# Side-chain chemistry at a nanobody–acyltransferase interface

A surface rich in charged side chains and exposed backbone is a demanding place to bind. Its polar groups are well solvated, so a binder must compensate for the water it displaces while fitting against the few nonpolar patches between them. The site considered here is such a surface, formed by loops, short strands and a helix of an acyltransferase of the left-handed parallel beta-helix (hexapeptide repeat) family from Syntrophotalea carbinolica. Every structure and binding outcome described here is computed, and none is measured.

Target sequence: MIFIHKLYTLLRNKVSKTSLKNLIKCGVGTQIHFSTKISYKKKVSIGDYVYIGPKCNFIGRGGLLIGDHVIIAPETTILTSLHRYREADMVPYDNVELLKPVVIEKCVWIGIRAIIMPGVTIGEGSIVGAGAVVTKSCPPGSILGGNPAHIIGSRDMEDYRKCIKKNMYYFMNKQIHNVEKVEVCQID

Starting nanobody: QVQLVESGGGLVQAGGSLRLSCVVSGSISSTNRMGWYRQAPGKQRELVAAIYGNGLAFYVDSVKGRFTISKDNAKKTVYLQMNSLKPEDTADYFCNLSNVLRSSDDVWGQGTQVTVSS

A model of the two together, with the target as the first chain:
């Protein structure tokens, strides 16, 4: 039973639609669920200790940079290009593709089913709420929500910097130091 | 190793202007973000403005329209043009260098004092 499970896992990884070799970079300790699709991989760079959940779709035509310690929840879409519709020669858009790179800076957490539009930079340590449609770049430590997304709060960036200085990154510590989840009941 | 040296602070009357400079010694990567932070007595250090290698700039709401961040790549210098200064802009101003993609410690300057008198 254990051998069959290990063989299945190995074969599944080999037939994954995502070949990590074709990325500009896929960093140390990074895990990408096999059901996630990444296109134009030669324009996509992924840092160290990144977690990308299942059923994401990243279209890298315009360029995509993902920094270290980014966590992306399931079913997130990232778009990096746009059809030209302003001063276009055809309708509803013409034959020109506008390349608009996306940057997901280090330590960003993207919630389930978010959509990141072309040309967006998400500042380090930001949180993108579940189901948010991000149409504009944001500064470090932003908490975004809604469609279109807007800043609904901010992180305590002093606490954030203290964690960075101590190398207290969750996904890295989970893998290397076996840090376990702690469950706490919260009353609002 | 990378070092940051700020200059241009001083005493100015409300409504006046100052231009801060931050000179970088060492190598700057295209993935570096440069920024200005400020810290008033008894308060936490806060971001004022940031600029990326591609020229994208961000500002905190309280300075939008009054402050402009810019850079000169040839001189390895980042500027903060501060116009229409208010007493609440009084603080120590710090230059910052961060790698936006890589986990590494930020680099900070020693700061330059800006005092805006009423």
């Amino acid at each position: 039973m254990i051998f069959i499970h290990k063989l299945y896992t190995l074969l599944r990884n080999k037939v994954s639609k995502t070949s990590l070799k074709n990325l500009i970079k896929c960093g140390v300790g990074t895990q990408i669920h096999f059901s996630t699709k990444i296109s134009y991989k030669k324009k996509v760079s992924i840092g160290d200790y990144v977690y990308i959940g299942p059923k994401c779709n990243f279209i890298g035509r315009g360029g995509l940079l993902i920094g270290d310690h980014v966590i992306i929840a399931p079913e997130t879409t990232i778009l990096t290009s746009l059809h030209r519709y302003r001063e276009a020669d055809m309708v509803p858009y013409d034959n020109v593709e506008l390349l608009k790179p996306v940057v997901i800076e280090k330590c960003v957490w993207i919630g389930i089913r978010a959509i990141i539009m072309p040309g967006v930079t998400i500042g380090e340590g930001s949180i993108v709420g579940a189901g948010a449609v991000v149409t504009k770049s944001c500064p470090p430590g932003s908490i975004l929500g809604g469609n279109p997304a807007h800043i609904i709060g901010s992180r305590d960036m002093e606490d954030y910097r203290k964690c960075i200085k101590k190398n207290m990154y969750y996904f890295m510590n989970k893998q290397i130091h076996n840090v376990e989840k702690v469950e706490v009941c919260q009353i609002d | 190793q990378v070092q940051l040296v700020e200059s241009g602070g001083g005493l100015v009357q409300a409504g006046g202007s100052l231009r801060l400079s931050c000179v970088v010694s060492g190598s700057i990567s295209s993935t570096n973000r440069m920024g200005w932070y400020r810290q008033a007595p008894g308060k936490q250090r806060e971001l004022v403005a940031a600029i990326y290698g591609n020229g994208l700039a961000f500002y905190v709401d309280s300075v939008k329209g009054r402050f402009t961040i810019s850079k000169d790549n040839a001189k390895k210098t980042v500027y903060l043009q501060m116009n229409s200064l208010k007493p609440e802009d009084t603080a120590d101003y710090f230059c910052n260098l961060s790698n936006v993609l890589r986990s590494s410690d930020d680099v900070w300057g020693q700061g330059t004092q800006v005092t805006v008198s009423s």

Residues are numbered sequentially along each chain, without an antibody numbering scheme. All replacements are in the binder, and each design is made from, and compared with, the best design so far.

## The centre of CDR3

The first design combines S98W and V100Y, and predicted binding is much weaker. In the starting nanobody, S98 hydrogen-bonds to target E124, while V100 rests against target E105 and forms a backbone hydrogen bond with target K106. With both aromatic side chains present, the complex cannot be modelled reliably. Crowding is a plausible cause, although neither replacement can be singled out.

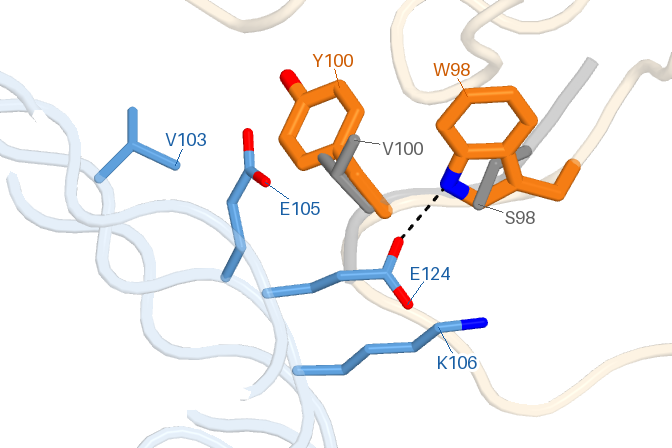
S98W and V100Y near target E105, K106 and E124, with old side chains in gray, new ones in orange and target residues in blue. Dashes in these pictures mark polar contacts in a single prediction; a bond that most other predictions lack is treated as absent in the text.

With N99H and L101R, computed binding goes down. Position 99 keeps its backbone hydrogen bond to target K106. R101, like the leucine, lies against target L65 and G67 and bonds to the backbone of target D68, and binder D106 even gains a salt bridge with target K106. The contacts therefore do not explain the decline, though placing a charge on a nonpolar patch may contribute.

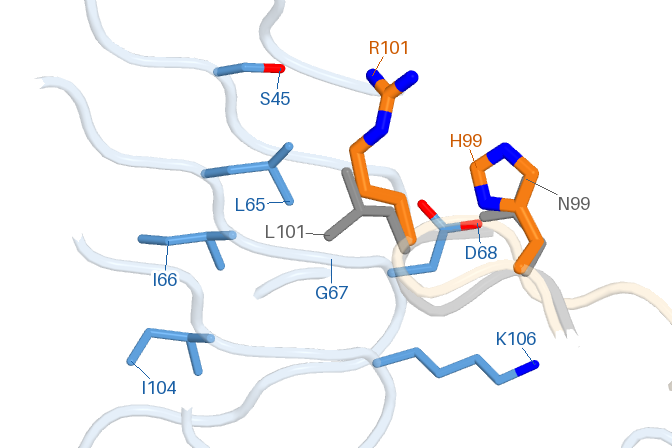
N99H and L101R with target L65, G67, D68 and K106.

The pair L101H and S103R is predicted to be very harmful. It removes both the leucine and a serine that hydrogen-bonds to target D68 and touches target Y169. Arginine might seem a natural partner for that aspartate, but no dependable binding geometry emerges, and the cost cannot be divided between the replacements.

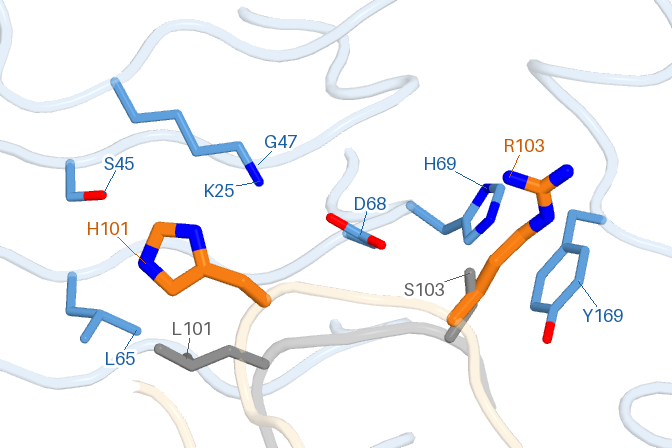
L101H and S103R near target L65, D68, H69 and Y169.

Next comes L101Q alone, which is predicted to bind worse, with an uncertain placement on the target. Glutamine is close to leucine in size but ends in a polar amide. This suggests that the patch at target L65 and G67 prefers a hydrocarbon partner.

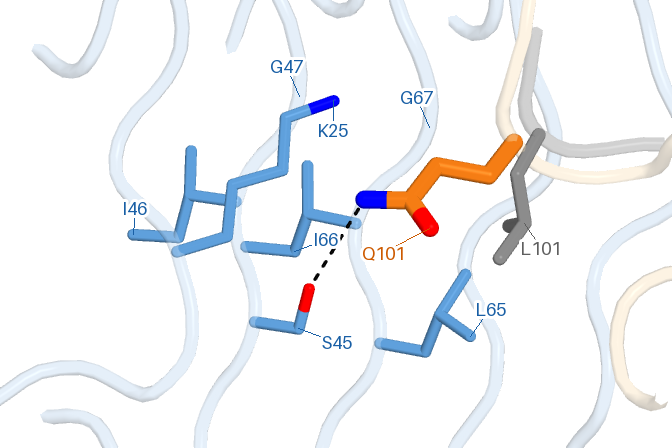
L101Q beside target L65, I66 and G67.

## CDR1 and the length of CDR3

The design with T31N and S104G is predicted to bind better. Position 31, in CDR1, makes no lasting contact with the target as either residue. S104 only grazes target K106, whereas G104 forms backbone hydrogen bonds to target K106 and Y169, and binder R33 gains contact with target P140. Glycine may let the loop adopt a closer-fitting conformation, but its effect is not separated from that of N31. Both replacements are carried forward.

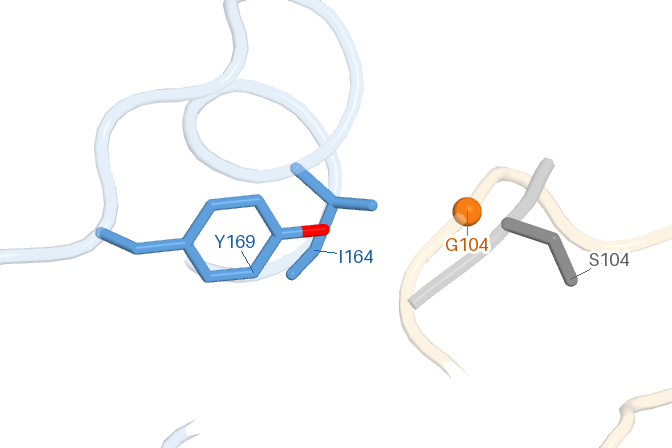
S104G near target I164 and Y169.

L101I leaves predicted binding essentially unchanged. Isoleucine preserves the contacts with target L65 and G67 and the backbone bond to target D68. The patch appears to accept either branching pattern in an aliphatic side chain of this size. Leucine is retained.

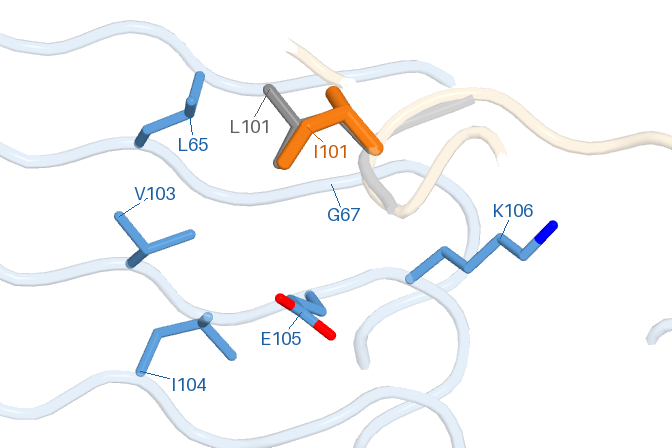
L101I with target L65, G67 and V103.

When V100L accompanies R102E, computed binding falls steeply. L100 reproduces the contacts of the valine. E102 keeps the backbone bond to target K106 but gives up the arginine's salt bridges with target D48 and D68, and binder S103 loses a hydrogen bond to target D68. An acid facing these aspartates is the likelier culprit, even though the reversal removes a positive charge from beside target K25. Neither replacement is tested alone.

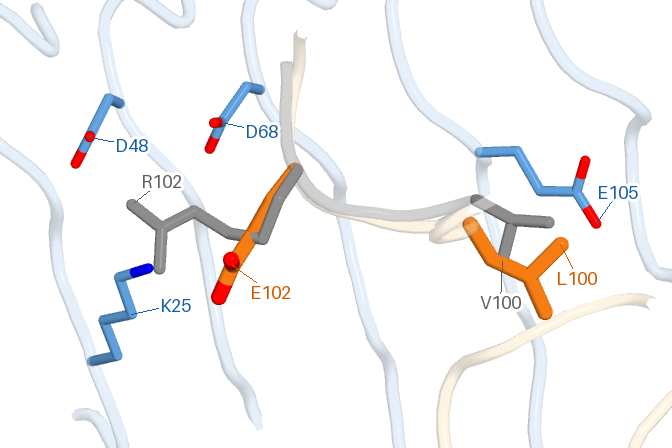
V100L and R102E with target K25, D48, D68 and E105.

S98K with L101N is predicted to bind far more weakly, and the model settles on no trustworthy arrangement. Lysine could in principle pair with target E124, but it is much longer than the serine it replaces. Asparagine, meanwhile, brings an amide to the nonpolar patch, as glutamine does. Either change could be costly.

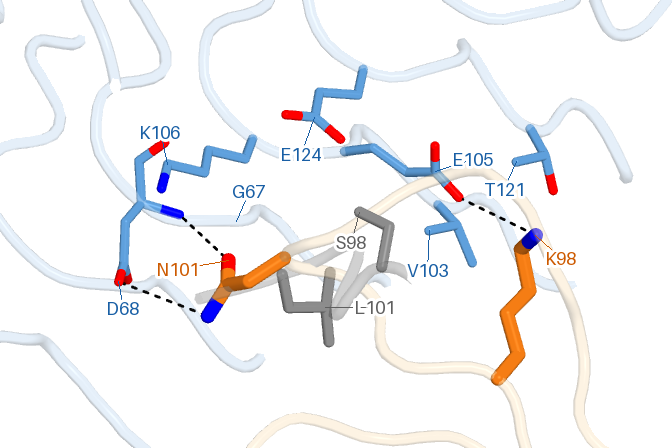
S98K and L101N near target G67, D68, K106 and E124.

## The edge of CDR2 and the CDR3 contact surface

L56A, in CDR2, is predicted to be harmless but brings no gain. The leucine only brushes target T121 and S137, and alanine makes no consistent contact. Binder Y52 also loses its contacts with target E105, and binder F58 its contact with target S137. These peripheral interactions seem to carry little weight in this design, and L56 stays.

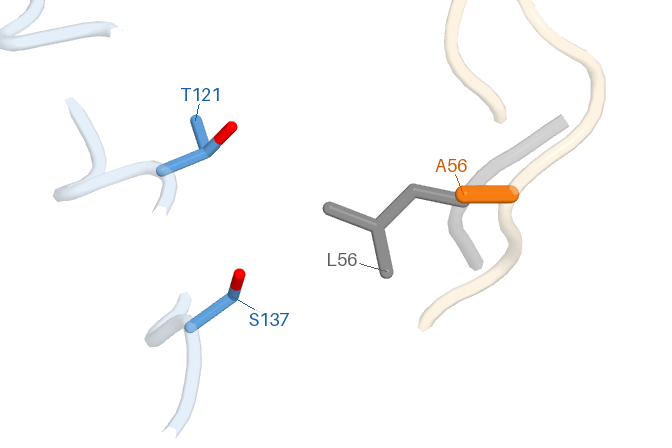
L56A near target T121 and S137.

For G104F, predicted binding is weaker. The glycine's backbone hydrogen bonds to target K106 and Y169 disappear, and phenylalanine offers only a glancing contact with target K106 in return. The loop probably needs the small size or conformational freedom of glycine to approach so closely.

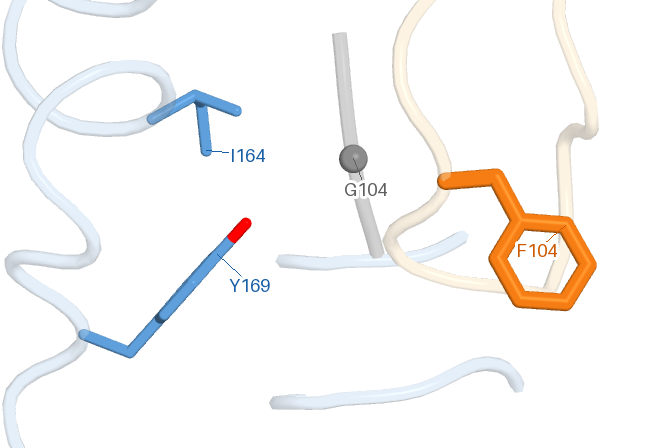
G104F near target I164 and Y169.

Computed binding goes down with S98L. Leucine cannot make the serine's hydrogen bond to target E124 and only skims that residue and target K106. Binder S103 also loses a hydrogen bond to target D68. A larger side chain here may disturb the rest of the loop, which would also fit the designs containing tryptophan or lysine at this position.

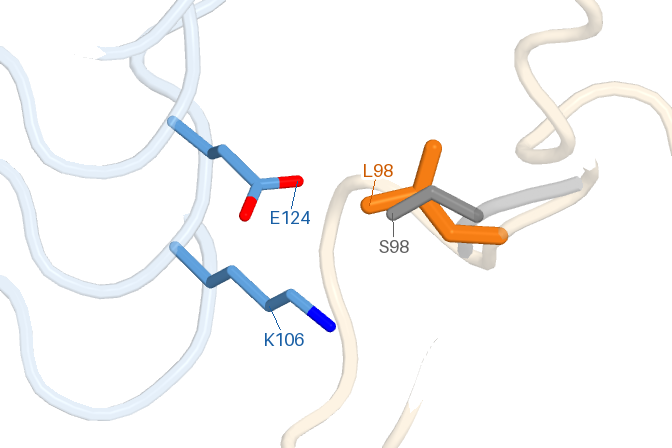
S98L with target K106 and E124.

The combination of S98K and L101D is predicted to bind much worse, and its orientation on the target is unresolved. Aspartate would put a negative charge on the nonpolar patch, close to target D68. Because K98 is again paired with a polar residue at 101, its own effect remains unknown.

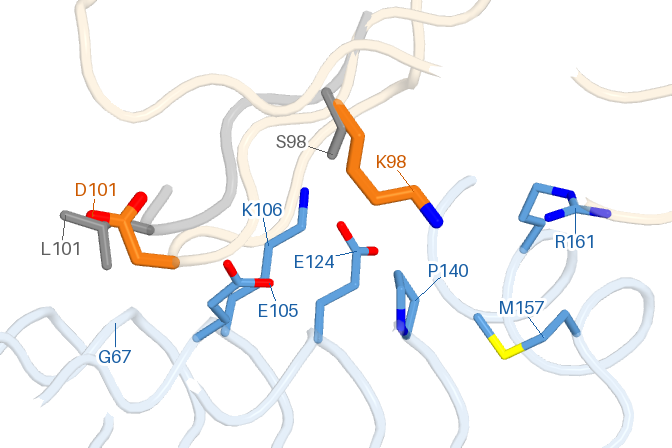
S98K and L101D, laid onto the earlier design's pose, near target G67, E105, K106 and E124.

L56E makes no appreciable difference to computed binding. Glutamate touches target T121 and S137 as lightly as leucine does. Tolerance of both a small residue and a charged one suggests a largely solvent-exposed position. The replacement is not kept.

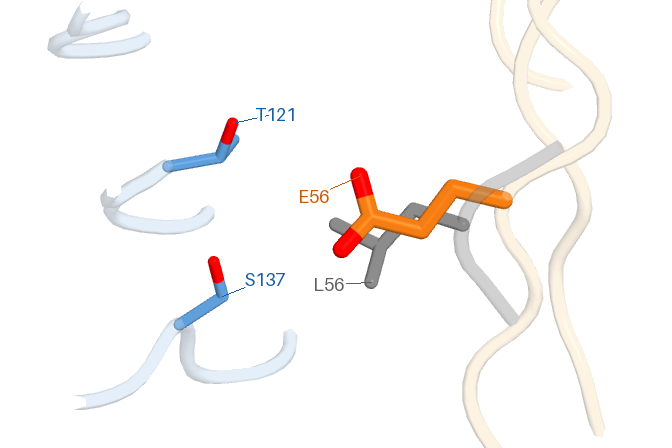
L56E near target T121 and S137.

With L101F, predicted binding is far weaker. The ring keeps the leucine's contacts and additionally reaches target V103. However, binder R102 loses its salt bridge with target D68, and binder G104 loses its backbone bonds to target K106 and Y169. The extra bulk apparently displaces neighbouring parts of CDR3, so hydrophobicity alone does not seem sufficient here.

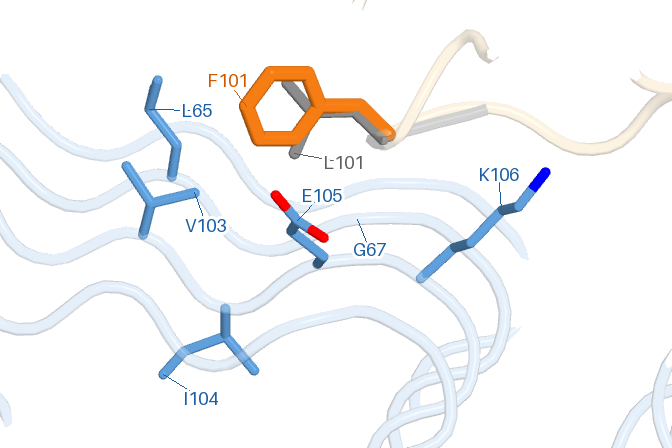
L101F with target L65, G67 and V103.

## CDR2 and the helix-facing side

The design carrying Y52N is predicted to bind more tightly. Asparagine keeps a hydrogen bond to target E105 while giving up the tyrosine's packing against target E105 and T121. Binder L56 now sits against target T121, and framework Y37 gains a hydrogen bond and packing with R161 in the target helix, although binder S98 loses its bond to target E124. The shorter side chain may let the nanobody settle at a more favorable angle. N52 joins the best design so far.

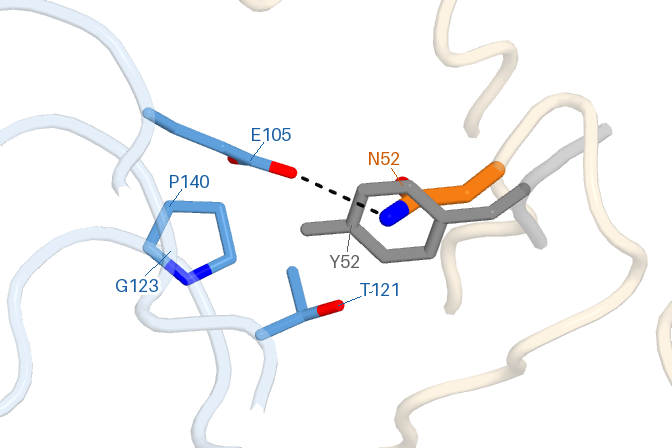
Y52N with target E105, T121, G123 and P140.

S103F is predicted to be harmful. Phenylalanine spreads over target H69, K106, C107, I164 and Y169 but gives up the serine's hydrogen bonds to target D68. Elsewhere, binder Q44 and F58 gain contacts with target E158 and P140, respectively, while binder R33 separates from target P140 and binder Y37 from target R161. Broader packing seems a poor exchange for a compact hydrogen-bonding partner at the aspartate.

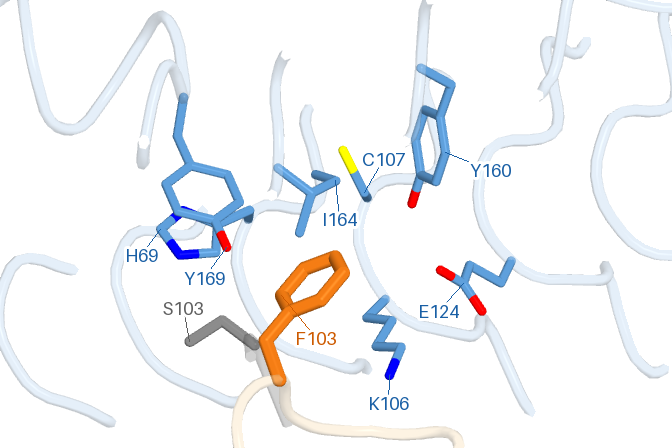
S103F with target H69, K106, I164 and Y169.

Pairing L101Q with G104W sends computed binding sharply down and yields no credible model of the complex. In the best design so far, L101 still covers target L65 and G67, while G104 lies loosely beside target K106, I164 and Y169. The result agrees with the earlier predicted penalties for glutamine at 101 and an aromatic ring at 104, and both may contribute.

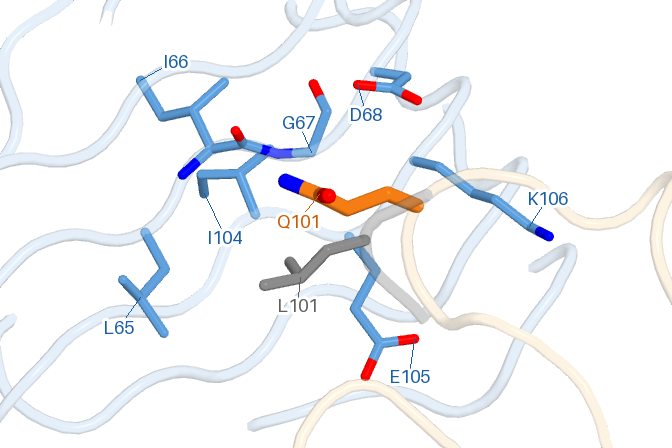
L101Q, laid onto the earlier design's pose, near target L65, G67 and D68.

With A57I, predicted binding is stronger. Neither residue at this CDR2 position makes persistent contact with the target, and binder Y37 and D106 lose packing and a salt bridge, respectively, with target R161. The contacts do not account for the gain. An effect on the nanobody's own loop conformation is possible but unproven. I57 is carried forward.

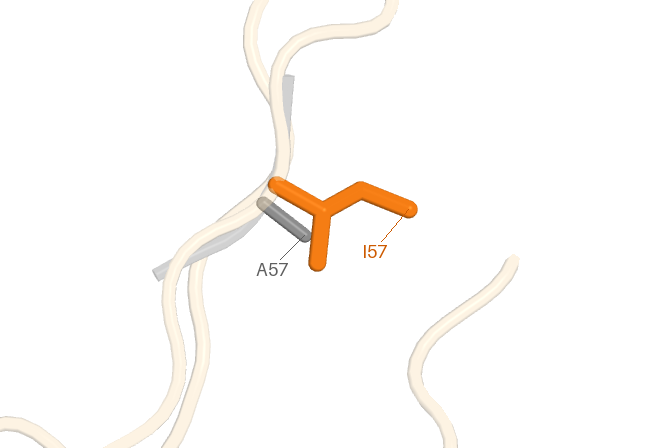
A57I, with no target residue close enough to be drawn.

## The complete interface

The best design overall carries T31N, Y52N, A57I and S104G. It is predicted to bind far better than the starting nanobody, and its interface is modelled with confidence.

Final nanobody: QVQLVESGGGLVQAGGSLRLSCVVSGSISSNNRMGWYRQAPGKQRELVAAINGNGLIFYVDSVKGRFTISKDNAKKTVYLQMNSLKPEDTADYFCNLSNVLRSGDDVWGQGTQVTVSS

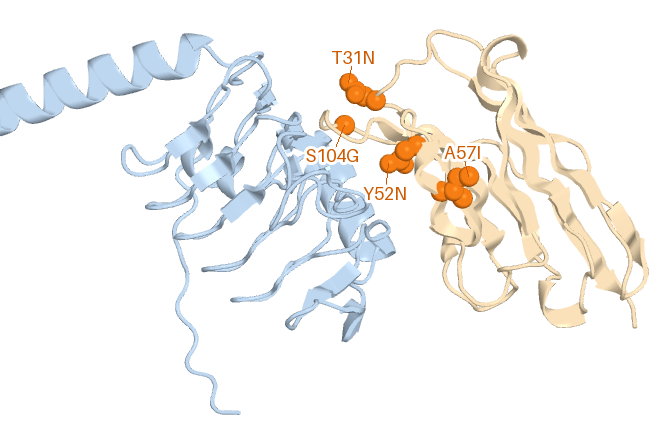
The final complex, with the target in pale blue, the binder in pale orange and side chains that differ from the start as orange spheres.

The predictions favor a CDR3 whose residues 99 to 104 lie close enough for backbone hydrogen bonds with target D68, K106 and Y169. Binder position 101 is best served by leucine or isoleucine over target L65 and G67, position 103 by a small hydrogen-bonding residue such as serine at target D68, and position 104 by glycine. Serine is preferred at 98 and arginine at 102, although the evidence for arginine comes from a paired replacement, and both side chains lack their original polar contacts in the final model.

Around this core, asparagine is favored over tyrosine at binder position 52, facing target E105, and isoleucine over alanine at 57, while position 56 is permissive. Binder R33 pairs with target E105 and E124, binder F58 covers target S137 to P139, and framework Q44, R45 and W108 meet target D156, E158 and R161, respectively, though none of these binder residues is varied. The predictions argue against polar or aromatic side chains at 101, added bulk at 98, 103 or 104, and probably an acid at 102. They generally favor preserving the close fit of CDR3 over enlarging its side chains to reach more of the target.